Side-chain changes in a minibinder directed at a bacterial mobile element protein

The target, a bacterial mobile element protein, had the sequence: MAEALRQEGYRVNRKRVQRLMRLMGLKVFHPRPKRTSQKAKDHRIYPYLLRDRKVERPNEVWCSDITYIPVRGGYFYLVVVLDWYSRKVLSWGLSNTMEAGFCRKVLEEALEGYGKPEIFNTDQGSQYTSGEFLEVLEEAGVAISMDGRGRRQDNRIVERFWRSLKYECVYLLEFEGGKEAREAIGRWIERYNRERPHFGLGGRTPDEVYFGGNLPEV

The starting binder, of 68 residues, had the sequence: MRKFTPEEREEMRERFEIVAEHVADKPILAAFLEQARRFLENDPDVSTQIIYGMLIAIFFEFLEEAEQ

Predicted starting complex, target first:
Amino acid sequence: MAEALRQEGYRVNRKRVQRLMRLMGLKVFHPRPKRTSQKAKDHRIYPYLLRDRKVERPNEVWCSDITYIPVRGGYFYLVVVLDWYSRKVLSWGLSNTMEAGFCRKVLEEALEGYGKPEIFNTDQGSQYTSGEFLEVLEEAGVAISMDGRGRRQDNRIVERFWRSLKYECVYLLEFEGGKEAREAIGRWIERYNRERPHFGLGGRTPDEVYFGGNLPEV
Amino acid sequence: MRKFTPEEREEMRERFEIVAEHVADKPILAAFLEQARRFLENDPDVSTQIIYGMLIAIFFEFLEEAEQ
């Protein structure tokens, strides 16, 4: 009984969302997110530290992930570092290659700009389990947490961020190449942090929550 | 991102009324939609990114509720 009602509720909500998006003139996309992570030979796995944890402040938990950004003729890799509580993007990078140190550089930029978290959470991808990446966190004294394989709930904050970026920017602009993508994504992230309200934040923006009402003067 | 044209603003007002019917039984989402409407009405320079982003967040909340 309860499962049958739940299935009907899901089907009704999906059709409702599609109808509302079409009424607003928004494109309806249903792509599955591509996994960008690859298993690596020399990698360490850490336990998941956030099960049943209530994250209650900025800089308690940061997370990072990689996605593909489509452009004409190919893809670019986008890496972000997010503050979990505020949903603020602390740093990001776009590259046409998954070279060694790409994620490390983005992590180092976040640490330089915003200090350090208590816990840093990622998936078990090759970039995030490499010694090169993990040593940065260990030297900073940051606890390392990793999602279980295939656990969607473990990275829900990042999943919601990817959906926002893709539906609000990437899918609407159809980039010709990496320069255009970098410029558009950069402008979108700036407005996302400063101006985009979130109902999960009580209608506040990521910057409002991250800075606790002591927003930088414009 | 760009600003709304006067024609787009008028169309959005009608679309907000339609969305309001769908969130009427969800007070948090209804308040969030009202926040977006006040932005559109009170800020002639509000970015289309901000308004569409708030609406997209509402739409995907329905999907996430169904997945739980």

The target's site comprised a hydrophobic patch (V17, L20, M21, L23, M24 and L26), a basic stretch bearing R160 and R163, and a loop running from R196 through F199 to G203. The binder's first helix lay against the patch, its second against the loop, and its third across all three regions. Every structure and binding effect described here was computed, not measured.

1. R15->F/G53->A likely made the binder looser than the starting design, which remained the running best. Binder R15 had hydrogen-bonded to the backbone of target L23 and M24, and the backbone of binder G53 to target R196. The variant could not be placed reliably, so lost hydrogen bonds and crowding by the added methyl group were only possible explanations.

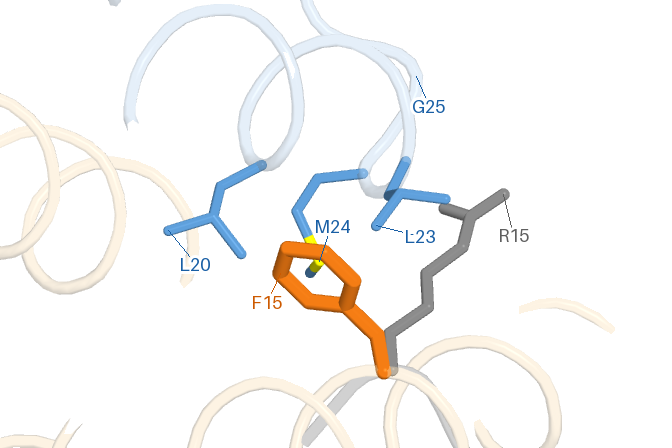
R15->F overlaid on the earlier pose near target L20, L23 and M24, with the old side chain gray, the new one orange and target residues blue. Only one of the repeated predictions is pictured each time, with dashes for its possible hydrogen bonds; the discussion ignores those that don't recur across predictions.

2. For I50->T, predicted binding to the target was lower. Binder I50, in the third helix, had rested against target E195 and R196. No dependable arrangement emerged for threonine, which, being smaller and more polar, may have covered the aliphatic parts of those residues less well.

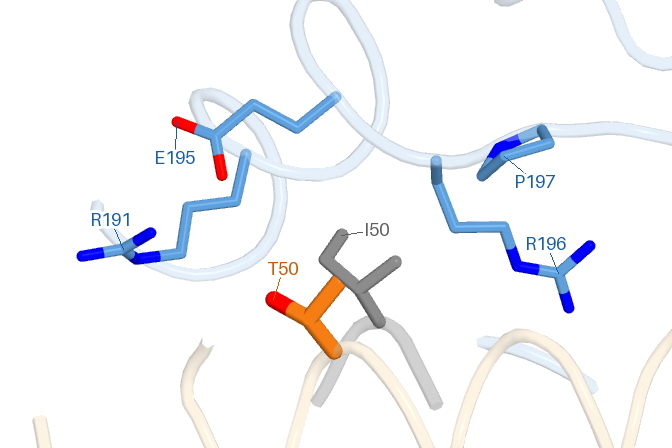
I50->T overlaid on the earlier pose beside target E195, R196 and P197.

3. The complex bearing E61->R/E64->L was likely looser than that of the running best. Binder E61 had touched target F199, while binder E64 had formed salt bridges with target R160 and R163. The new contacts were uncertain, but removing two acids and adding a positive charge plausibly suited this basic surface poorly.

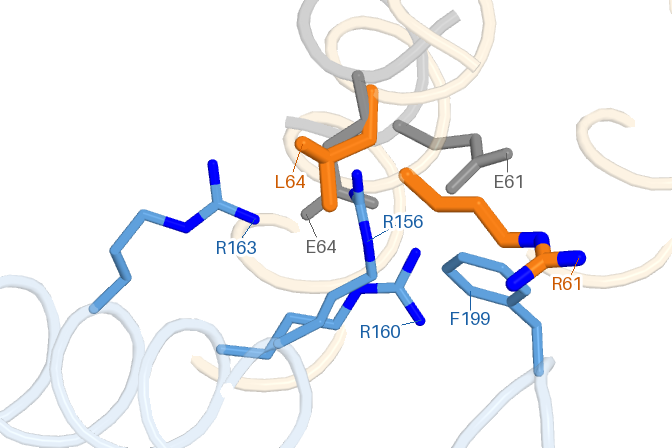
E61->R/E64->L overlaid on the earlier pose near target R160, R163 and F199.

4. With R15->F/Q49->E present, the binder's hold was predicted to stay about the same, and the pair was not kept. Binder F15 traded arginine's hydrogen bonds for nonpolar contact with target L20, L23 and M24. Binder E49 gave up a hydrogen bond to the target W188 backbone for a salt bridge with R191, and binder M12 lost contact with target M24. Gains and losses may have cancelled.

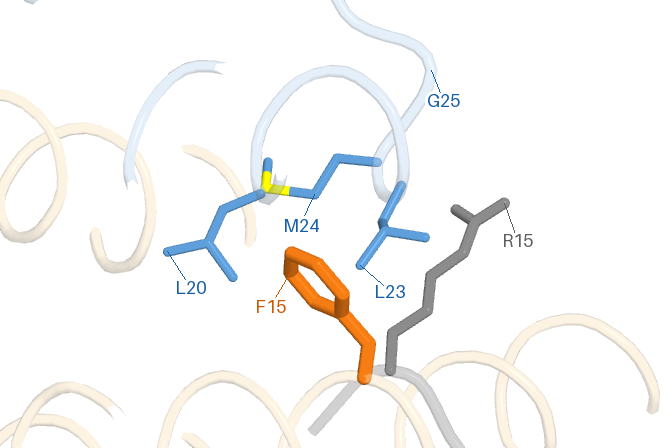
R15->F beside target L20, L23 and M24.

5. In silico, the affinity of G53->K/F59->W declined relative to the running best. Binder F59 had nestled among target L20, M21, M24 and L26, and the binder backbone at G53 had bonded to target R196. Both changes added bulk at close contacts, which suggested crowding, although no trustworthy structure showed it.

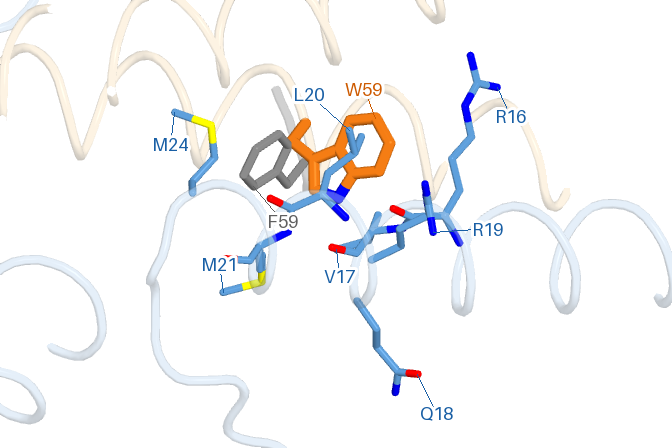
F59->W overlaid on the earlier pose among target V17, L20, M21 and M24.

6. Checked in silico, V19->L/H22->R looked like a downgrade. In the binder's first helix, V19 had only grazed target L20, whereas H22 had lain against target R16 and L20. The variant's position was unresolved; repulsion between the new arginine and target R16 was one possible cause.

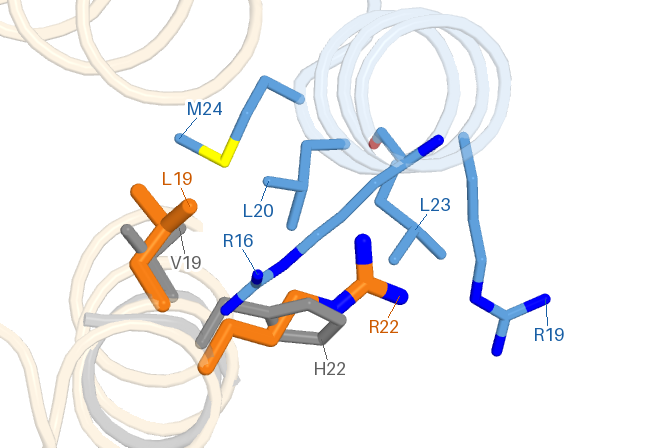
V19->L/H22->R overlaid on the earlier pose near target R16, R19 and L20.

7. H22->D/F59->M likely made the binder neither tighter nor looser, and the running best stood. Binder D22 left target L20 but gained a salt bridge with R19, while flexible binder M59 kept phenylalanine's partners and also reached target V17. Binder D25 paired with target R16, but binder K26 brought a like charge near that arginine, and binder M12 and R15 no longer leaned on target M24. These shifts apparently balanced.

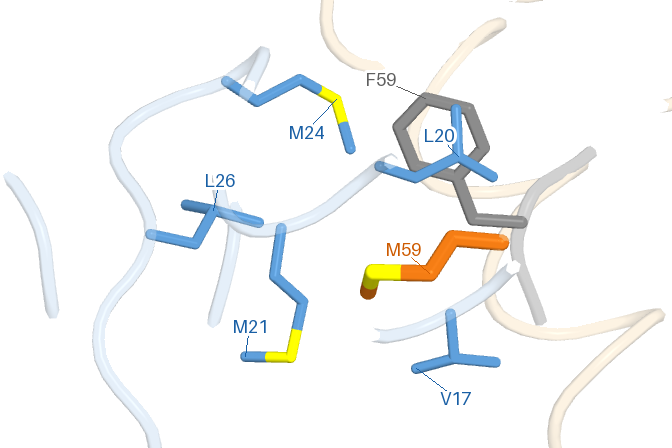
F59->M among target V17, L20, M21, M24 and L26.

8. For M12->L, computed binding was lower. Binder M12, in the first helix, had met target M24. Branched leucine may have lacked methionine's reach, but without a reliable model of the variant, this contact explained little.

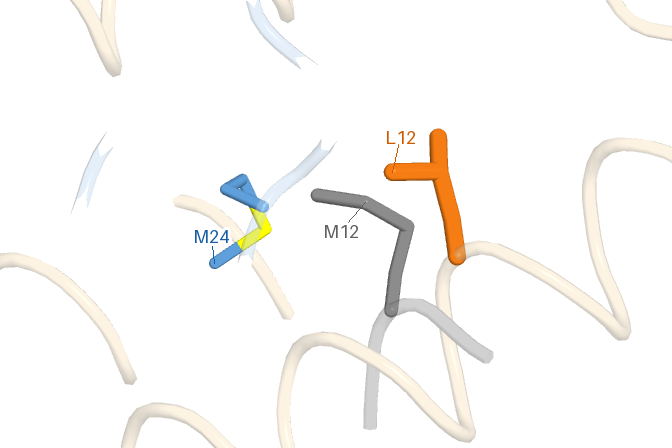
M12->L beside target M24.

9. The complex formed with S47->Y/E61->G was likely looser than with the running best. Binder S47, in a loop, had brushed target R191, and binder E61 had contacted target F199. The new geometry was uncertain. Glycine may have cost that contact and weakened the third helix, though tyrosine's effect could not be separated.

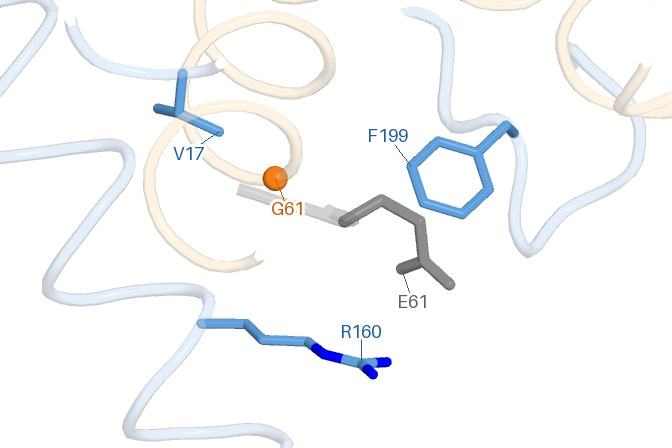
E61->G overlaid on the earlier pose near target R160 and F199.

10. With M1->S/D25->L in place, the binder's hold was expected to loosen. Both positions lay in binder loops: M1 had made only glancing contact with target E168 and R191, and D25 had no consistent partner. The variant had no well-defined placement, and these sparse contacts did not explain the decline.

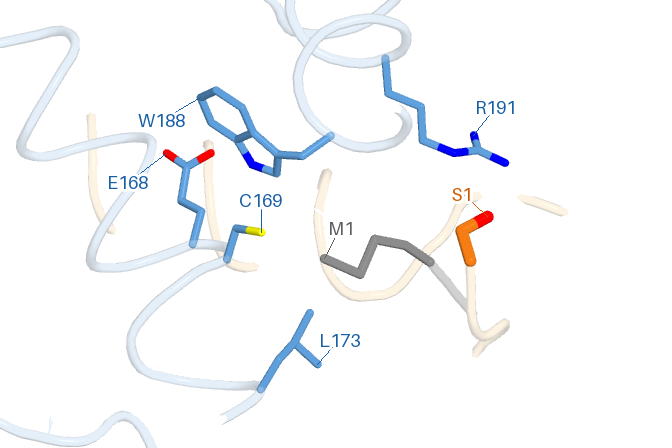
M1->S overlaid on the earlier pose near target E168, W188 and R191.

11. In silico, the affinity of A57->D improved greatly, and this variant became the running best. Binder A57, in the third helix, had simply touched target F199. Aspartate kept that contact while adding a salt bridge with target R196 and a hydrogen bond to the F199 backbone; binder F32 also reached target G203. Anchoring a short carboxylate against the loop seemed to outweigh the nearby like charge of target E168.

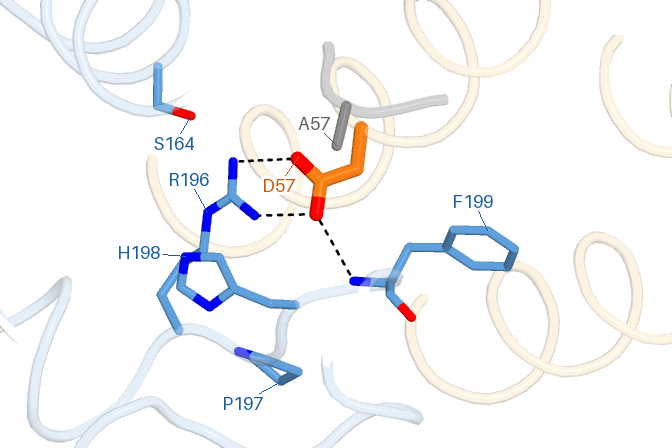
A57->D beside target R196, P197, H198 and F199.

12. Assessed computationally, G53->Q/A66->G looked like a severe downgrade from the new running best. Binder G53 had bonded through its backbone to target R196, and binder A66 had sat against target Y10 and N13. No convincing complex emerged. As in steps 1 and 5, a side chain at binder position 53 may have obstructed close approach, although a second change accompanied it each time.

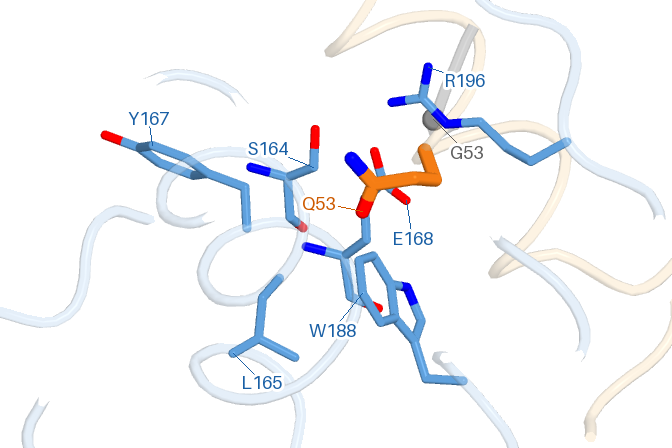
G53->Q overlaid on the earlier pose among target Y167, E168, W188 and R196.

13. G53->E/D57->S likely made the binder far looser than the running best. Serine could not reproduce the salt bridge from binder D57 to target R196, and glutamate added bulk where binder G53 had approached the same arginine. Either could have been responsible, and the new contacts could not be established.

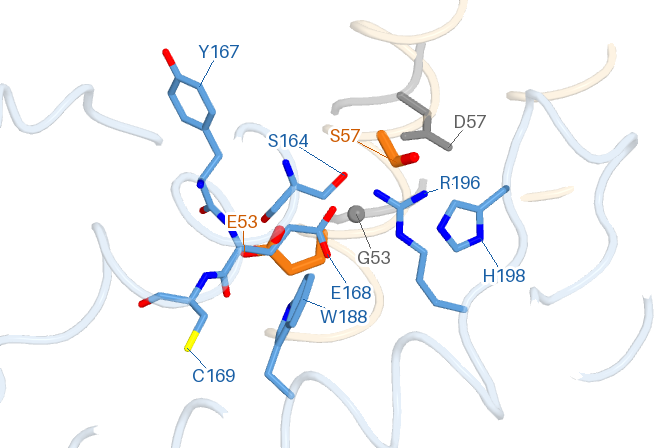
G53->E/D57->S overlaid on the earlier pose near target E168, R196 and H198.

14. For D57->R/F60->Y, predicted binding was much lower. Arginine reversed the charge facing target R196, while tyrosine added a hydroxyl to the binder ring that had lain against target R163 and Y167. Repulsion was a reasonable inference, but the variant gave no dependable structure and neither change was tested alone.

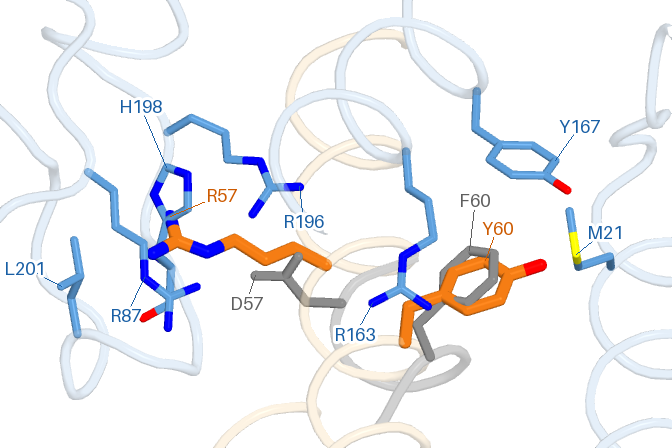
D57->R/F60->Y overlaid on the earlier pose near target R163, Y167 and R196.

15. The complex bearing S47->R/F62->G was likely far looser than that of the running best. Binder F62 had covered target N13, R16, V17 and L20, whereas binder S47 had scarcely reached target R191. Although the new arrangement was undetermined, glycine presumably left part of the hydrophobic patch bare, and the added arginine may have repelled target R191.

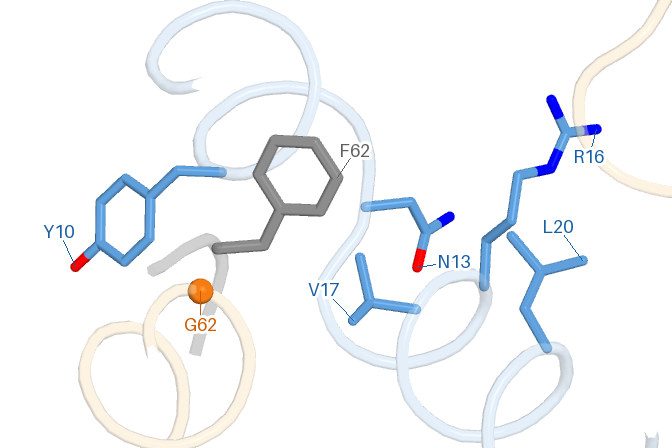
F62->G beside target N13, R16, V17 and L20.

16. With H22->Y/F62->L present, the binder's hold was predicted to tighten, and both changes joined D57 in the running best. Binder Y22 met target R16 and L20, as histidine had. Binder L62 retained only target V17 among phenylalanine's partners, and binder M1 and I18 lost contact with target R191 and L23, respectively. Tyrosine's larger ring may have fitted better, but the contacts did not account for the gain.

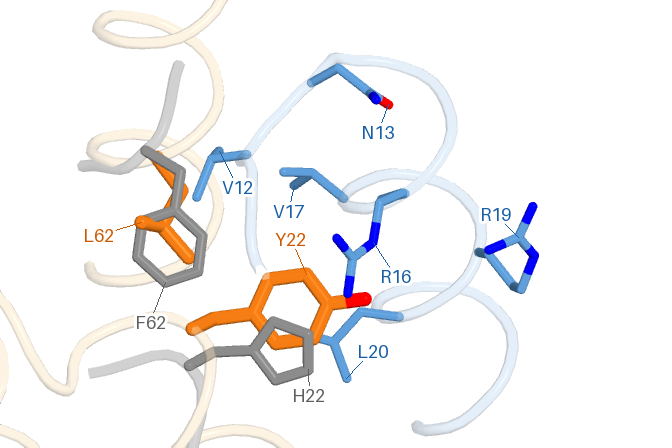
H22->Y/F62->L near target N13, R16, V17 and L20.

17. In silico, the affinity of D57->W fell sharply relative to the running best. Binder D57 had engaged both target R196 and the F199 backbone, and tryptophan offered neither the charge nor the acceptor oxygens to do so. No reliable placement was found, but this single change supported a preference for a compact acid here.

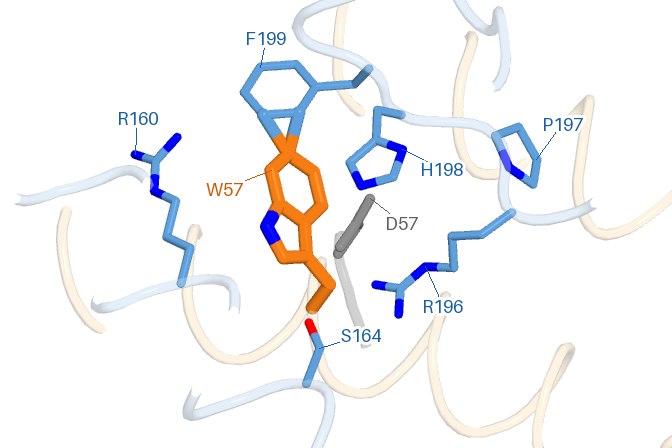
D57->W beside target R196, H198 and F199.

18. Checked in silico, I28->K/F39->L looked like an upgrade, and it became the running best. In the binder's second helix, K28 kept isoleucine's contact with target F199, presumably through its aliphatic stem, while L39 lost phenylalanine's steady contact with target P197. Binder Q35 also withdrew from target P197 and binder Y52 from target M24, and binder E61 lost a salt bridge with target R160. These losses left the improvement unexplained.

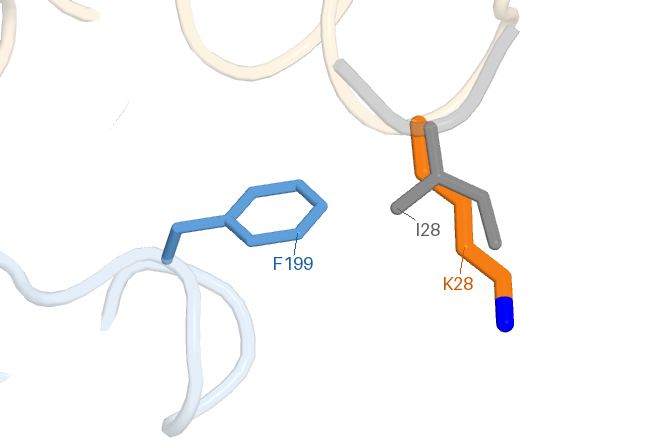
I28->K beside target F199.

The best design overall carried H22->Y/I28->K/F39->L/A57->D/F62->L and was predicted to bind far better than the start, with a confidently modelled interface. Its sequence was: MRKFTPEEREEMRERFEIVAEYVADKPKLAAFLEQARRLLENDPDVSTQIIYGMLIDIFFELLEEAEQ

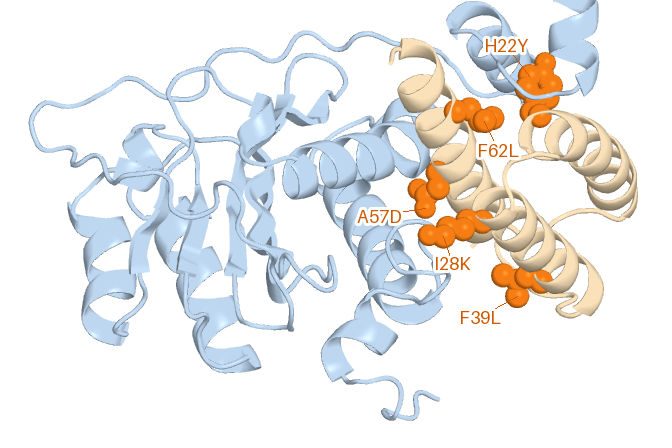
The whole final complex, with the target pale blue, the binder pale orange and side chains that differ from the start as orange spheres.

Taken together, the predictions favored a binder anchored by its third helix. The clearest preference was for aspartate at binder position 57, engaging target R196 and the F199 backbone. Nearby, isoleucine was preferred to threonine at position 50, and every variant replacing binder G53 fared worse. Binder F60 lay against target R163 and Y167, while the acids at binder positions 64 and 67 paired with target arginines.

At the hydrophobic patch, the predictions favored nonpolar or aromatic cover from binder Y22, F59, L62 and L63, with methionine apparently tolerated at 59 and preferred to leucine at 12. Binder K28, L29 and F32 surrounded target F199, although the changes at 22, 28, 39 and 62 were supported only as pairs. The models argued against tryptophan at binder position 57 and, less certainly because the changes were paired, against any side chain at 53, glycine along the rest of the third helix, and new positive charges facing the target's arginines.